# Fitting a Helical Minibinder to an SRPBCC Domain

A protein surface that mixes aromatic rings and aliphatic side chains with histidines and charged groups poses a double problem. A binder must cover the nonpolar patches while leaving each polar group a partner or access to water. The site studied here, on an SRPBCC domain-containing protein from a Sphingobacteriales bacterium, was of this kind.

Target sequence: MDAQAYTTAVFSKTIAINAPAKLVWAALTEPHLMKQWMSPDNPLEIITDWTIDRPIFMRGSHYDMPFENYGMVLQCQPNVLLSYTHLSSVSNLADVAESYSILSFALAEEEGETMLTFNIRNFPTDAIYRHLAFYWNVTLEVLKRVVEGAVQL

Starting minibinder, 76 residues: MLERIIEFLLSEGFDLKEIVRILVEVGGQELLQALKVIQYIAENGEFDEDFEEEAEEYLEDVFEDVVEIVEKKKKK

This is the structural model for those sequences.
Amino acid sequence: MDAQAYTTAVFSKTIAINAPAKLVWAALTEPHLMKQWMSPDNPLEIITDWTIDRPIFMRGSHYDMPFENYGMVLQCQPNVLLSYTHLSSVSNLADVAESYSILSFALAEEEGETMLTFNIRNFPTDAIYRHLAFYWNVTLEVLKRVVEGAVQL
Amino acid sequence: MLERIIEFLLSEGFDLKEIVRILVEVGGQELLQALKVIQYIAENGEFDEDFEEEAEEYLEDVFEDVVEIVEKKKKK
């Protein structure tokens, strides 16, 4: 009765952010900025040195229930491309490659504006696909607002 | 619609800790993150009508899954 694996599905969204790529990059990679849009109003600790083939961990809680997201940094090209993997501690999935979703952020700057293309692929279950796709569809708009709000202030 | 999910679970006799565990069974940490971002946007306003429709459809699907899990717990 398990959810169907969604290994071929891809979530993709492109948004325009009225800010230079350098500022968008900072929001994507500096933990104190990442907290502001990834988990507003809730604790989130991001632990990484952004070294390719080394870990990225995210720790937090939801209503006093702790969670940890595991990942591996796949690409980190400043102001251009960021990619890492994701598996939640509460997924009940084996810690194998098939259980990890792959996130990618591609930035292209033109005339002070950044086009951000975000993708998720390799969804291990239908449930993870549905919830991650919805979360990121909305969260990219929160990211845009946070980055653009920082430019104004 | 998020309130409807919470009210349903409360009416079934679950306390808040149990509600969180049920939501994790439905969709893991990913579901909890999605619910929190919906709440954040609702409280901070200024998102368009298309988002409200997408969130409502998403929450209806979540509610169906919540009801299904609760029914499984009661039958066993």

All structures and changes in binding were computed, and none was confirmed by experiment. In the starting model, binder helix 3 ran across the site, from target H62 and F67 to F134 and V142. Helix 2 met target M65, and helix 4 lay along the target helix bearing R130 and H131. Each mutant was made from, and compared with, the best design so far, called the reference. Mutations always refer to the binder.

## 1. Y40->F and E46->D

Given Y40->F and E46->D, the mutant was expected to bind about as well as the reference. Without its hydroxyl, the ring at position 40 in helix 3 still lay against target P40 and D41, though it lost V142. Loop residue 46 kept its hydrogen bond to target R145, which used the binder's backbone and so presumably tolerated a shorter side chain. Neither mutation was kept.

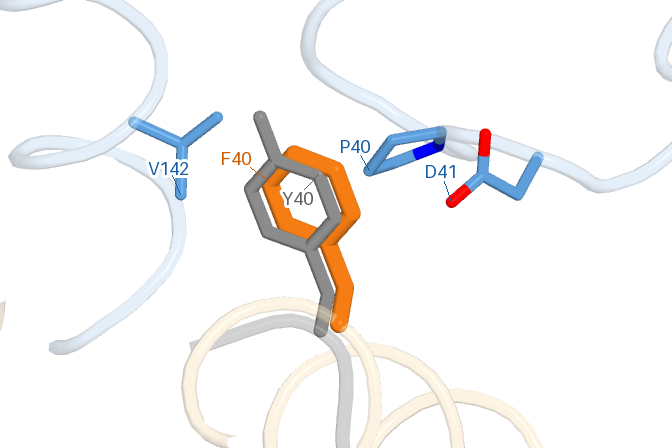
Y40->F beside target P40, D41 and V142, with the old side chain gray, the new one orange and target residues blue. The close-ups each come from a single predicted structure, whose polar contacts are dashed; only those that persist from model to model count as bonds in the text.

## 2. F47->V and Y58->W

For the mutant with F47->V and Y58->W, the prediction was weaker binding. In helix 4, tryptophan reproduced the tyrosine's hydrogen bond to target H131 and its packing against H131 and F134. Loop residue 47 had no lasting contact with the target in either form. The contacts therefore did not explain the decline, and the reference stood.

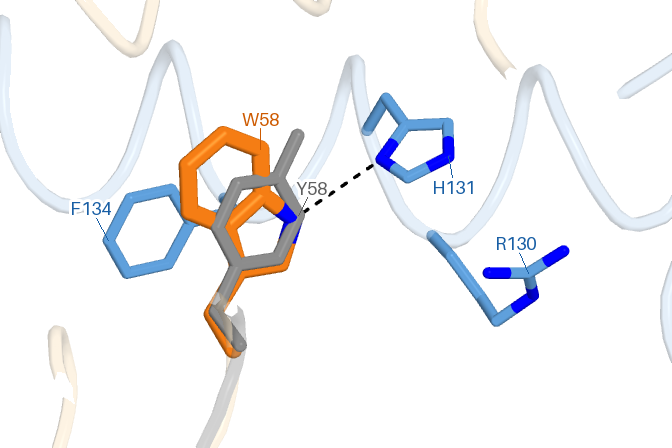
Y58->W with target R130, H131 and F134.

## 3. E30->Q and F47->H

In silico, affinity with E30->Q and F47->H was on par with the reference. E30, in helix 3, had hydrogen-bonded to target H86 and touched L132. Glutamine gave up the bond and rested against target H131 and L132, while H47 stayed off the interface. New packing by binder L32, Q33 and L35 may have offset the lost bond. The pair was not retained.

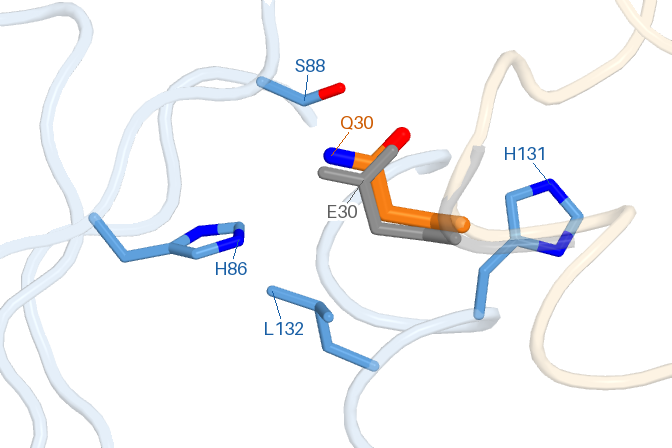
E30->Q among target H86, S88, H131 and L132.

## 4. G28->N and L32->M

With G28->N and L32->M, the mutant was expected to fall far short of the reference in binding. Methionine kept the leucine's contact from helix 3 to target H62, and residue 28 only grazed the target near V90, before and after. Such small changes did not account for the loss. Glycine permits unusual backbone angles, so replacing it may have strained the loop before helix 3, but the mutations were not separated. Both were discarded.

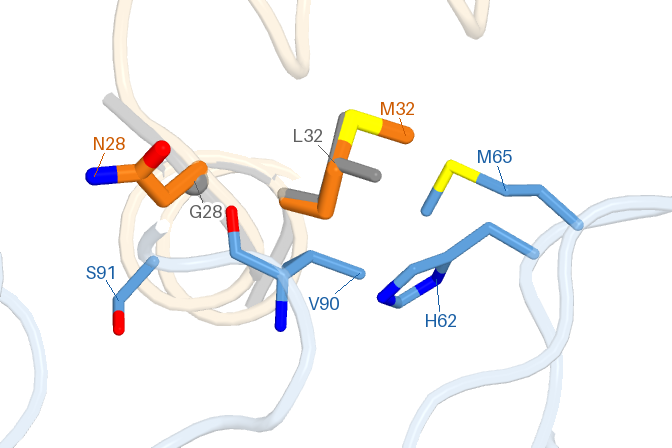
G28->N and L32->M with target H62, M65, V90 and S91.

## 5. K36->T and E53->K

The computed verdict on K36->T with E53->K was tighter binding. In helix 3, K36 had reached target N42 and hydrogen-bonded to H62 and the S61 backbone. Threonine kept only the packing against target H62 and Y63. However, binder L32, Q33 and L35 gained contacts with target M65, H62 and Y63, respectively, although binder I41 lost target V142.

A smaller, uncharged residue may have let the helix settle more snugly. Residue 53, in helix 4, made no persistent contact, but its charge reversal could also have contributed. Both mutations entered the new reference.

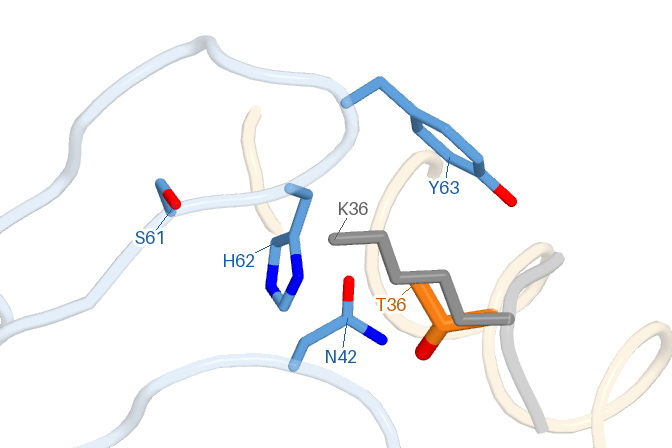
K36->T beside target N42, S61, H62 and Y63.

## 6. G27->A and V37->L

Modelled affinity declined sharply with G27->A and V37->L. Alanine pressed against target H131, which the loop glycine had only brushed. In helix 3, leucine kept target V138 but exchanged Y135 for P40, T139 and V142, and binder Q29 lost its hold on target H62. The added contacts may thus have reflected a displaced helix more than a closer fit. Neither mutation was carried forward.

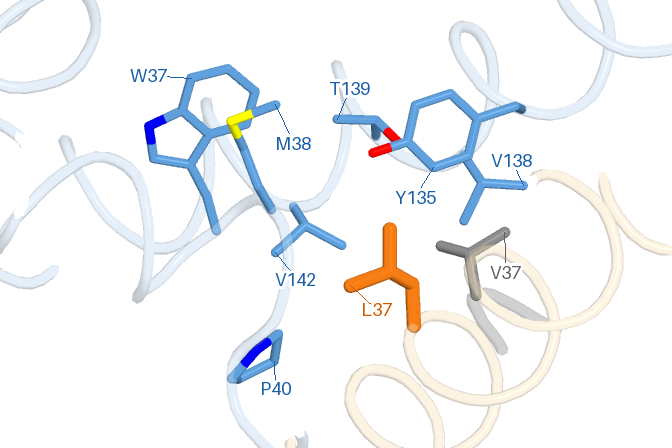
V37->L among target P40, Y135, V138, T139 and V142.

## 7. Q29->E and E46->L

Given Q29->E and E46->L, binding was expected to match the reference. At the start of helix 3, glutamate preserved the contacts with target H62 and F67, added packing against S88 and V90, and hydrogen-bonded to S88. Loop residue 46 still touched target R145 but lost its salt bridge and backbone hydrogen bond there, and binder E30 lost its bond to target H86. Gains and losses may have cancelled, and the reference was unchanged.

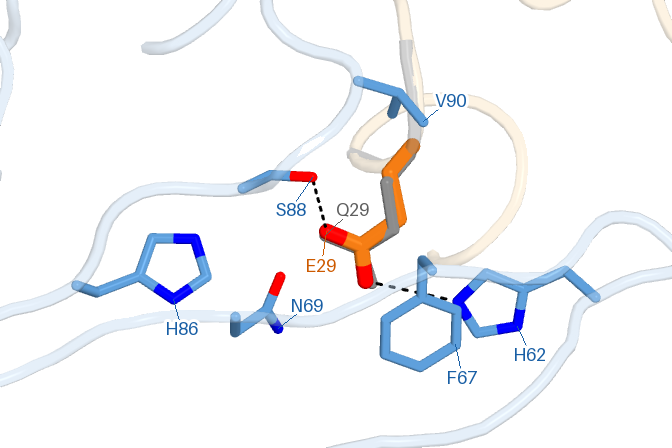
Q29->E with target H62, F67, S88 and V90.

## 8. V37->T and D61->N

For V37->T with D61->N, the calculation indicated about the same binding. Threonine resembles valine in shape but replaces a methyl group with a hydroxyl; in helix 3 it kept target Y135 and lost V138. In helix 4, asparagine gave up only a glancing contact with target R130. Both modest changes appeared tolerable, but neither was adopted.

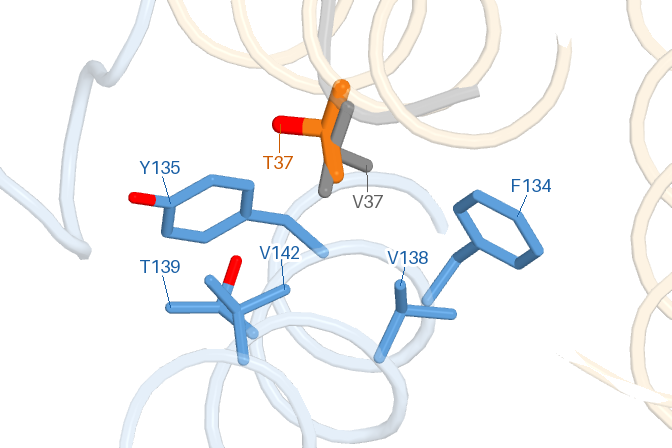
V37->T near target F134, Y135 and V138.

## 9. Q29->E and V37->L

In silico, the mutant combining Q29->E and V37->L had an affinity comparable to the reference, which remained in place. E29 again added target S88 and V90. L37 kept target Y135 and V138 and reached T139, while binder Y40, I41 and E46 each gave up some contact. Since leucine was tolerated here, the large loss in mutant 6 probably arose from G27->A, alone or in combination with it.

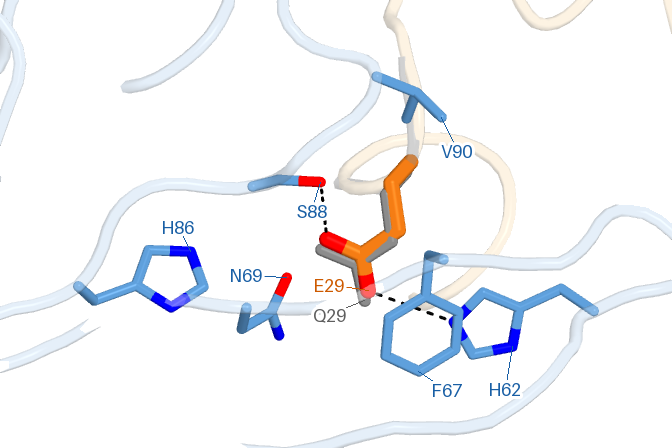
Q29->E among target H62, F67, N69, H86, S88 and V90.

## 10. E30->T and L35->F

With E30->T and L35->F, both in helix 3, the mutant was expected to bind less well than the reference. Threonine retained packing against target H131 and L132 but not the hydrogen bond to H86. Phenylalanine, despite its size, scarcely met target Y63, where leucine had packed. Binder Q29 and E46 also lost polar contacts. The H86 bond had been dispensable in mutants 3 and 7, so its loss alone seemed an insufficient cause. The pair was dropped.

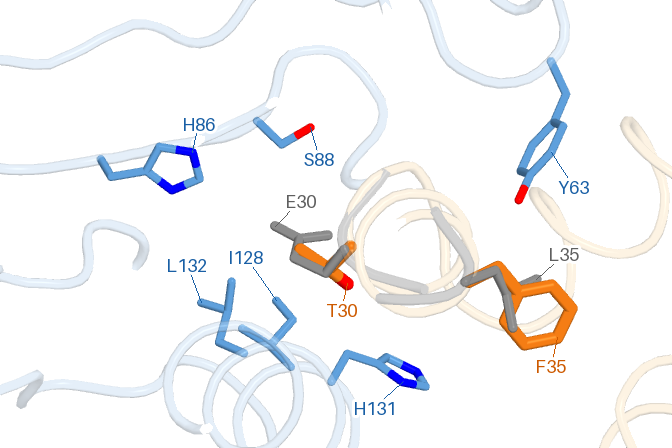
E30->T and L35->F with target Y63, H86, H131 and L132.

## 11. A34->V and L35->K

The prediction for A34->V with L35->K was much weaker binding. In the middle of helix 3, A34 had sat against target F134 and L35 against target Y63. The mutant could not be placed reliably on the target, so its contacts were unknown. A branched valine may have crowded a space suited to a methyl group, or lysine may have brought charge into a nonpolar contact. Both were rejected.

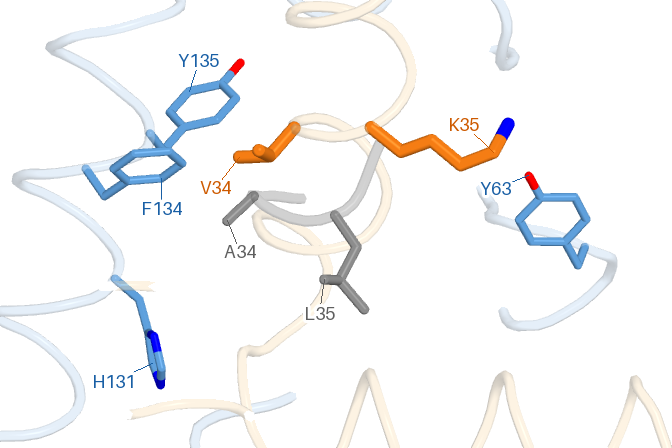
A34->V and L35->K with target Y63, H131, F134 and Y135.

## 12. Q29->K and Y40->I

Computed affinity fell far below the reference with Q29->K and Y40->I. Lysine kept target F67 and reached N69 but abandoned H62, to which glutamine and glutamate had both hydrogen-bonded. Farther along helix 3, isoleucine kept target P40 and traded V142 for D41. Binder E30, L35 and T36 also lost contacts, suggesting a disturbance along the helix that either mutation could have caused. Neither was kept.

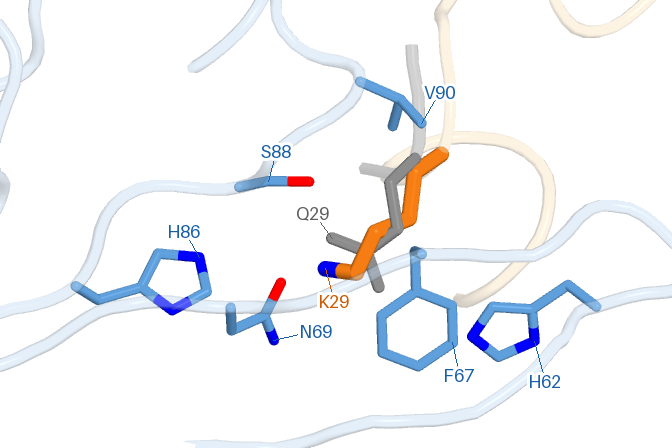
Q29->K near target H62, F67 and N69.

## 13. V20->I and D65->I

Given V20->I and D65->I, the mutant was expected to fall short of the reference in binding. In helix 2, I20 added target Y63 to the existing contact with M65. In helix 4, I65 could not replace the aspartate's salt bridge to target R130 and hardly touched that residue. Loss of the charge pair plausibly outweighed the extra packing, and the reference stood.

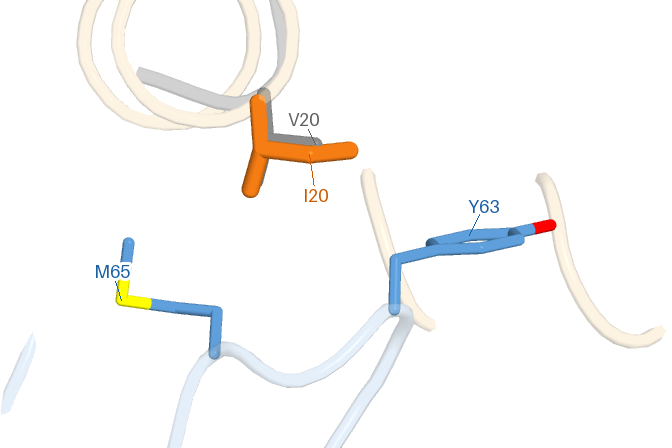
V20->I beside target Y63 and M65.

## 14. Y58->V and D61->F

For Y58->V with D61->F, both in helix 4, the predicted result was a large loss of binding. Y58 had covered target H131 and F134 and hydrogen-bonded to H131, whereas D61 had only skimmed target R130. No trustworthy bound arrangement emerged for the mutant. Valine lacks the reach and polar group shared by tyrosine and tryptophan, which offered a likely explanation, although F61 could not be excluded. Both mutations were discarded.

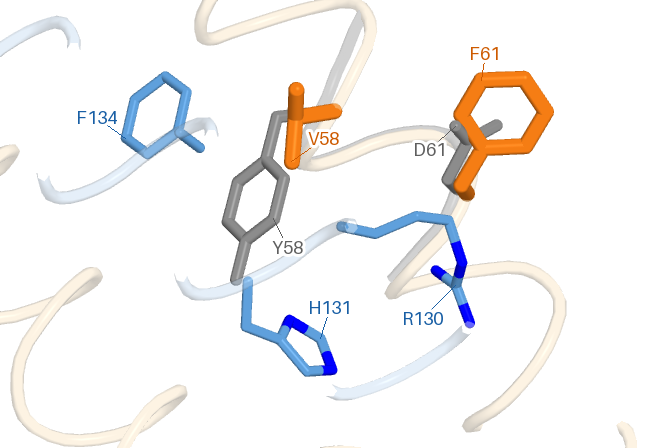
Y58->V and D61->F, laid onto the reference pose, with target R130, H131 and F134.

## 15. E46->K and D61->E

In silico, affinity declined with E46->K and D61->E. Loop residue 46 kept its backbone hydrogen bond to target R145 but lost the packing and salt bridge, while residue 61 remained marginal to target R130. Binder Q29 and Q33 gained hydrogen bonds as E30 lost its own. Because neutral leucine had been tolerated at position 46, repulsion between lysine and arginine seemed a likelier cause than the missing salt bridge. The pair was not retained.

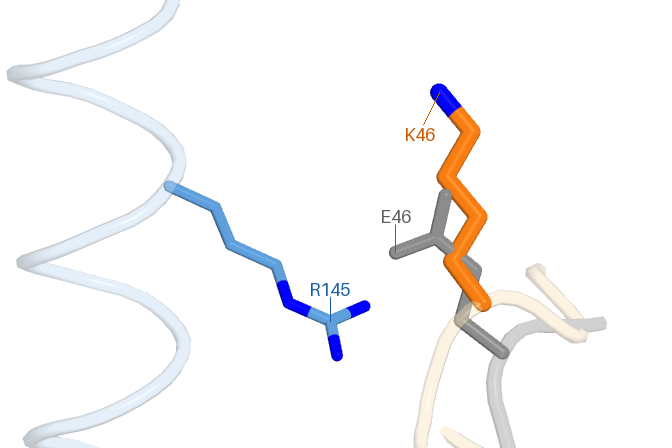
E46->K beside target R145.

## 16. E46->W and A55->F

With E46->W and A55->F, the mutant was expected to surpass the reference in binding. Tryptophan replaced the loop's polar bonds to target R145 with packing across V142 and R145. In helix 4, phenylalanine extended the alanine's contact with target F134 to V138. Binder Q33 and A34 gained contacts with target Y135, and V37 with target T139, although Y40 and I41 lost some packing.

The two rings probably covered the nonpolar face of the target helix more fully, but their separate contributions were unknown. This mutant became the reference.

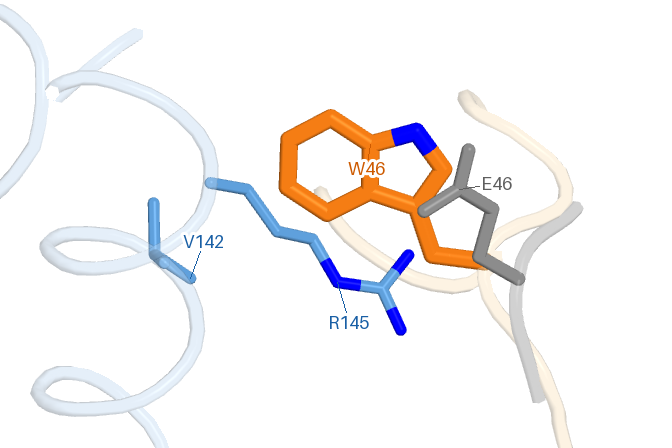
E46->W beside target V142 and R145.

## 17. Q29->L and T36->L

The calculation for Q29->L with T36->L, both in helix 3, pointed to little change in binding. L29 lost target H62 but still lay against F67, S88 and V90, and L36 kept the threonine's contacts with target H62 and Y63. Binder Q33 took up a hydrogen bond to target H62, perhaps in compensation, while binder E30 and L32 lost contacts. Neither mutated position appeared to require a polar group. The reference was unchanged.

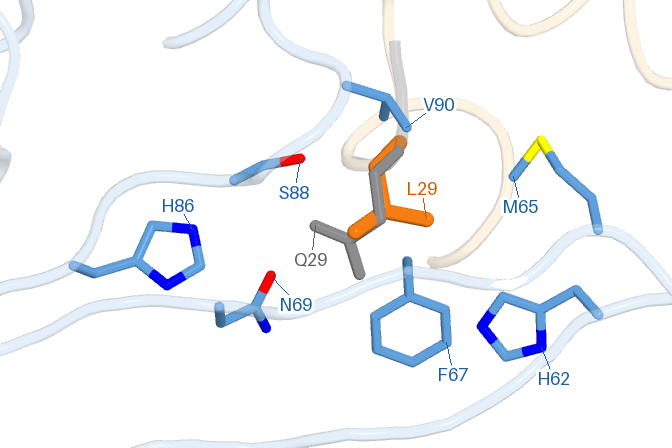
Q29->L among target H62, F67, S88 and V90.

## 18. L32->F and I38->Q

Modelled affinity dropped steeply with L32->F and I38->Q, both in helix 3. Phenylalanine kept target H62 and Y63 but lost M65, and glutamine gave up the isoleucine's contact with target F134. Binder Q29 and L31 also parted from target H62 and H131, respectively. Crowding at position 32, lost nonpolar packing at 38, or both could have been responsible. Neither mutation was adopted.

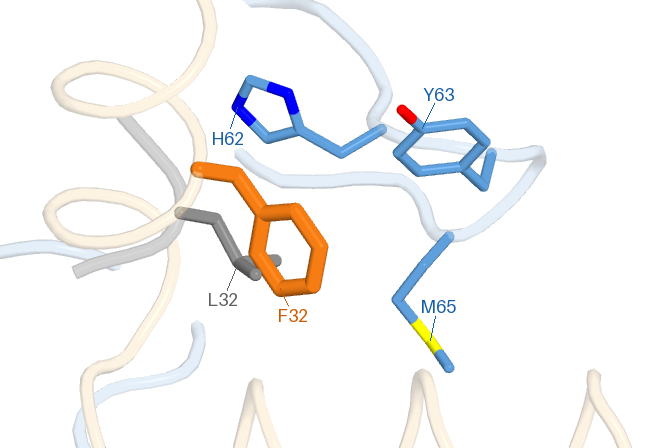
L32->F with target H62, Y63 and M65.

## The final design and what the target favored

The best design was mutant 16, which carried K36->T, E46->W, E53->K and A55->F and was predicted to bind better than the starting minibinder.

Final sequence: MLERIIEFLLSEGFDLKEIVRILVEVGGQELLQALTVIQYIAENGWFDEDFEKEFEEYLEDVFEDVVEIVEKKKKK

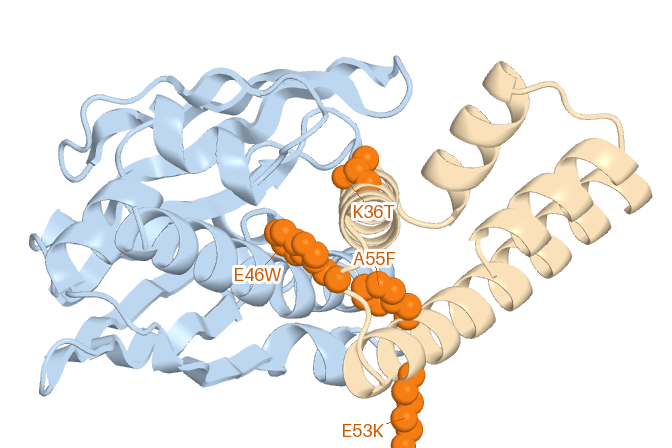
The final complex, with the target pale blue, the binder pale orange and the side chains that differ from the start as orange spheres.

The predictions favored a largely nonpolar helix 3 at the center of the interface. Binder L32, L35 and an uncharged residue 36 met the target patch of H62, Y63 and M65, while a small A34 and aliphatic V37 and I38 met the region of target F134, Y135 and V138. Aromatic residues at binder positions 46, 55 and 58 extended the coverage from target H131 to R145, and binder D65 supplied an acidic partner for target R130. There was latitude at binder position 29 for glutamine, glutamate or leucine, at 37 for valine, threonine or leucine, and at 40 for tyrosine or phenylalanine.

The predictions disfavored binders with lysine at 29, 35 or 46, added bulk at 32, 34 or 35, a polar residue at 38, no ring at 40 or 58, no acid at 65, or replacements for the loop glycines 27 and 28. Because the mutations came in pairs, each of these preferences remained an inference. Taken together, they favored close packing over the target's nonpolar surface, with compatible charges at its rim.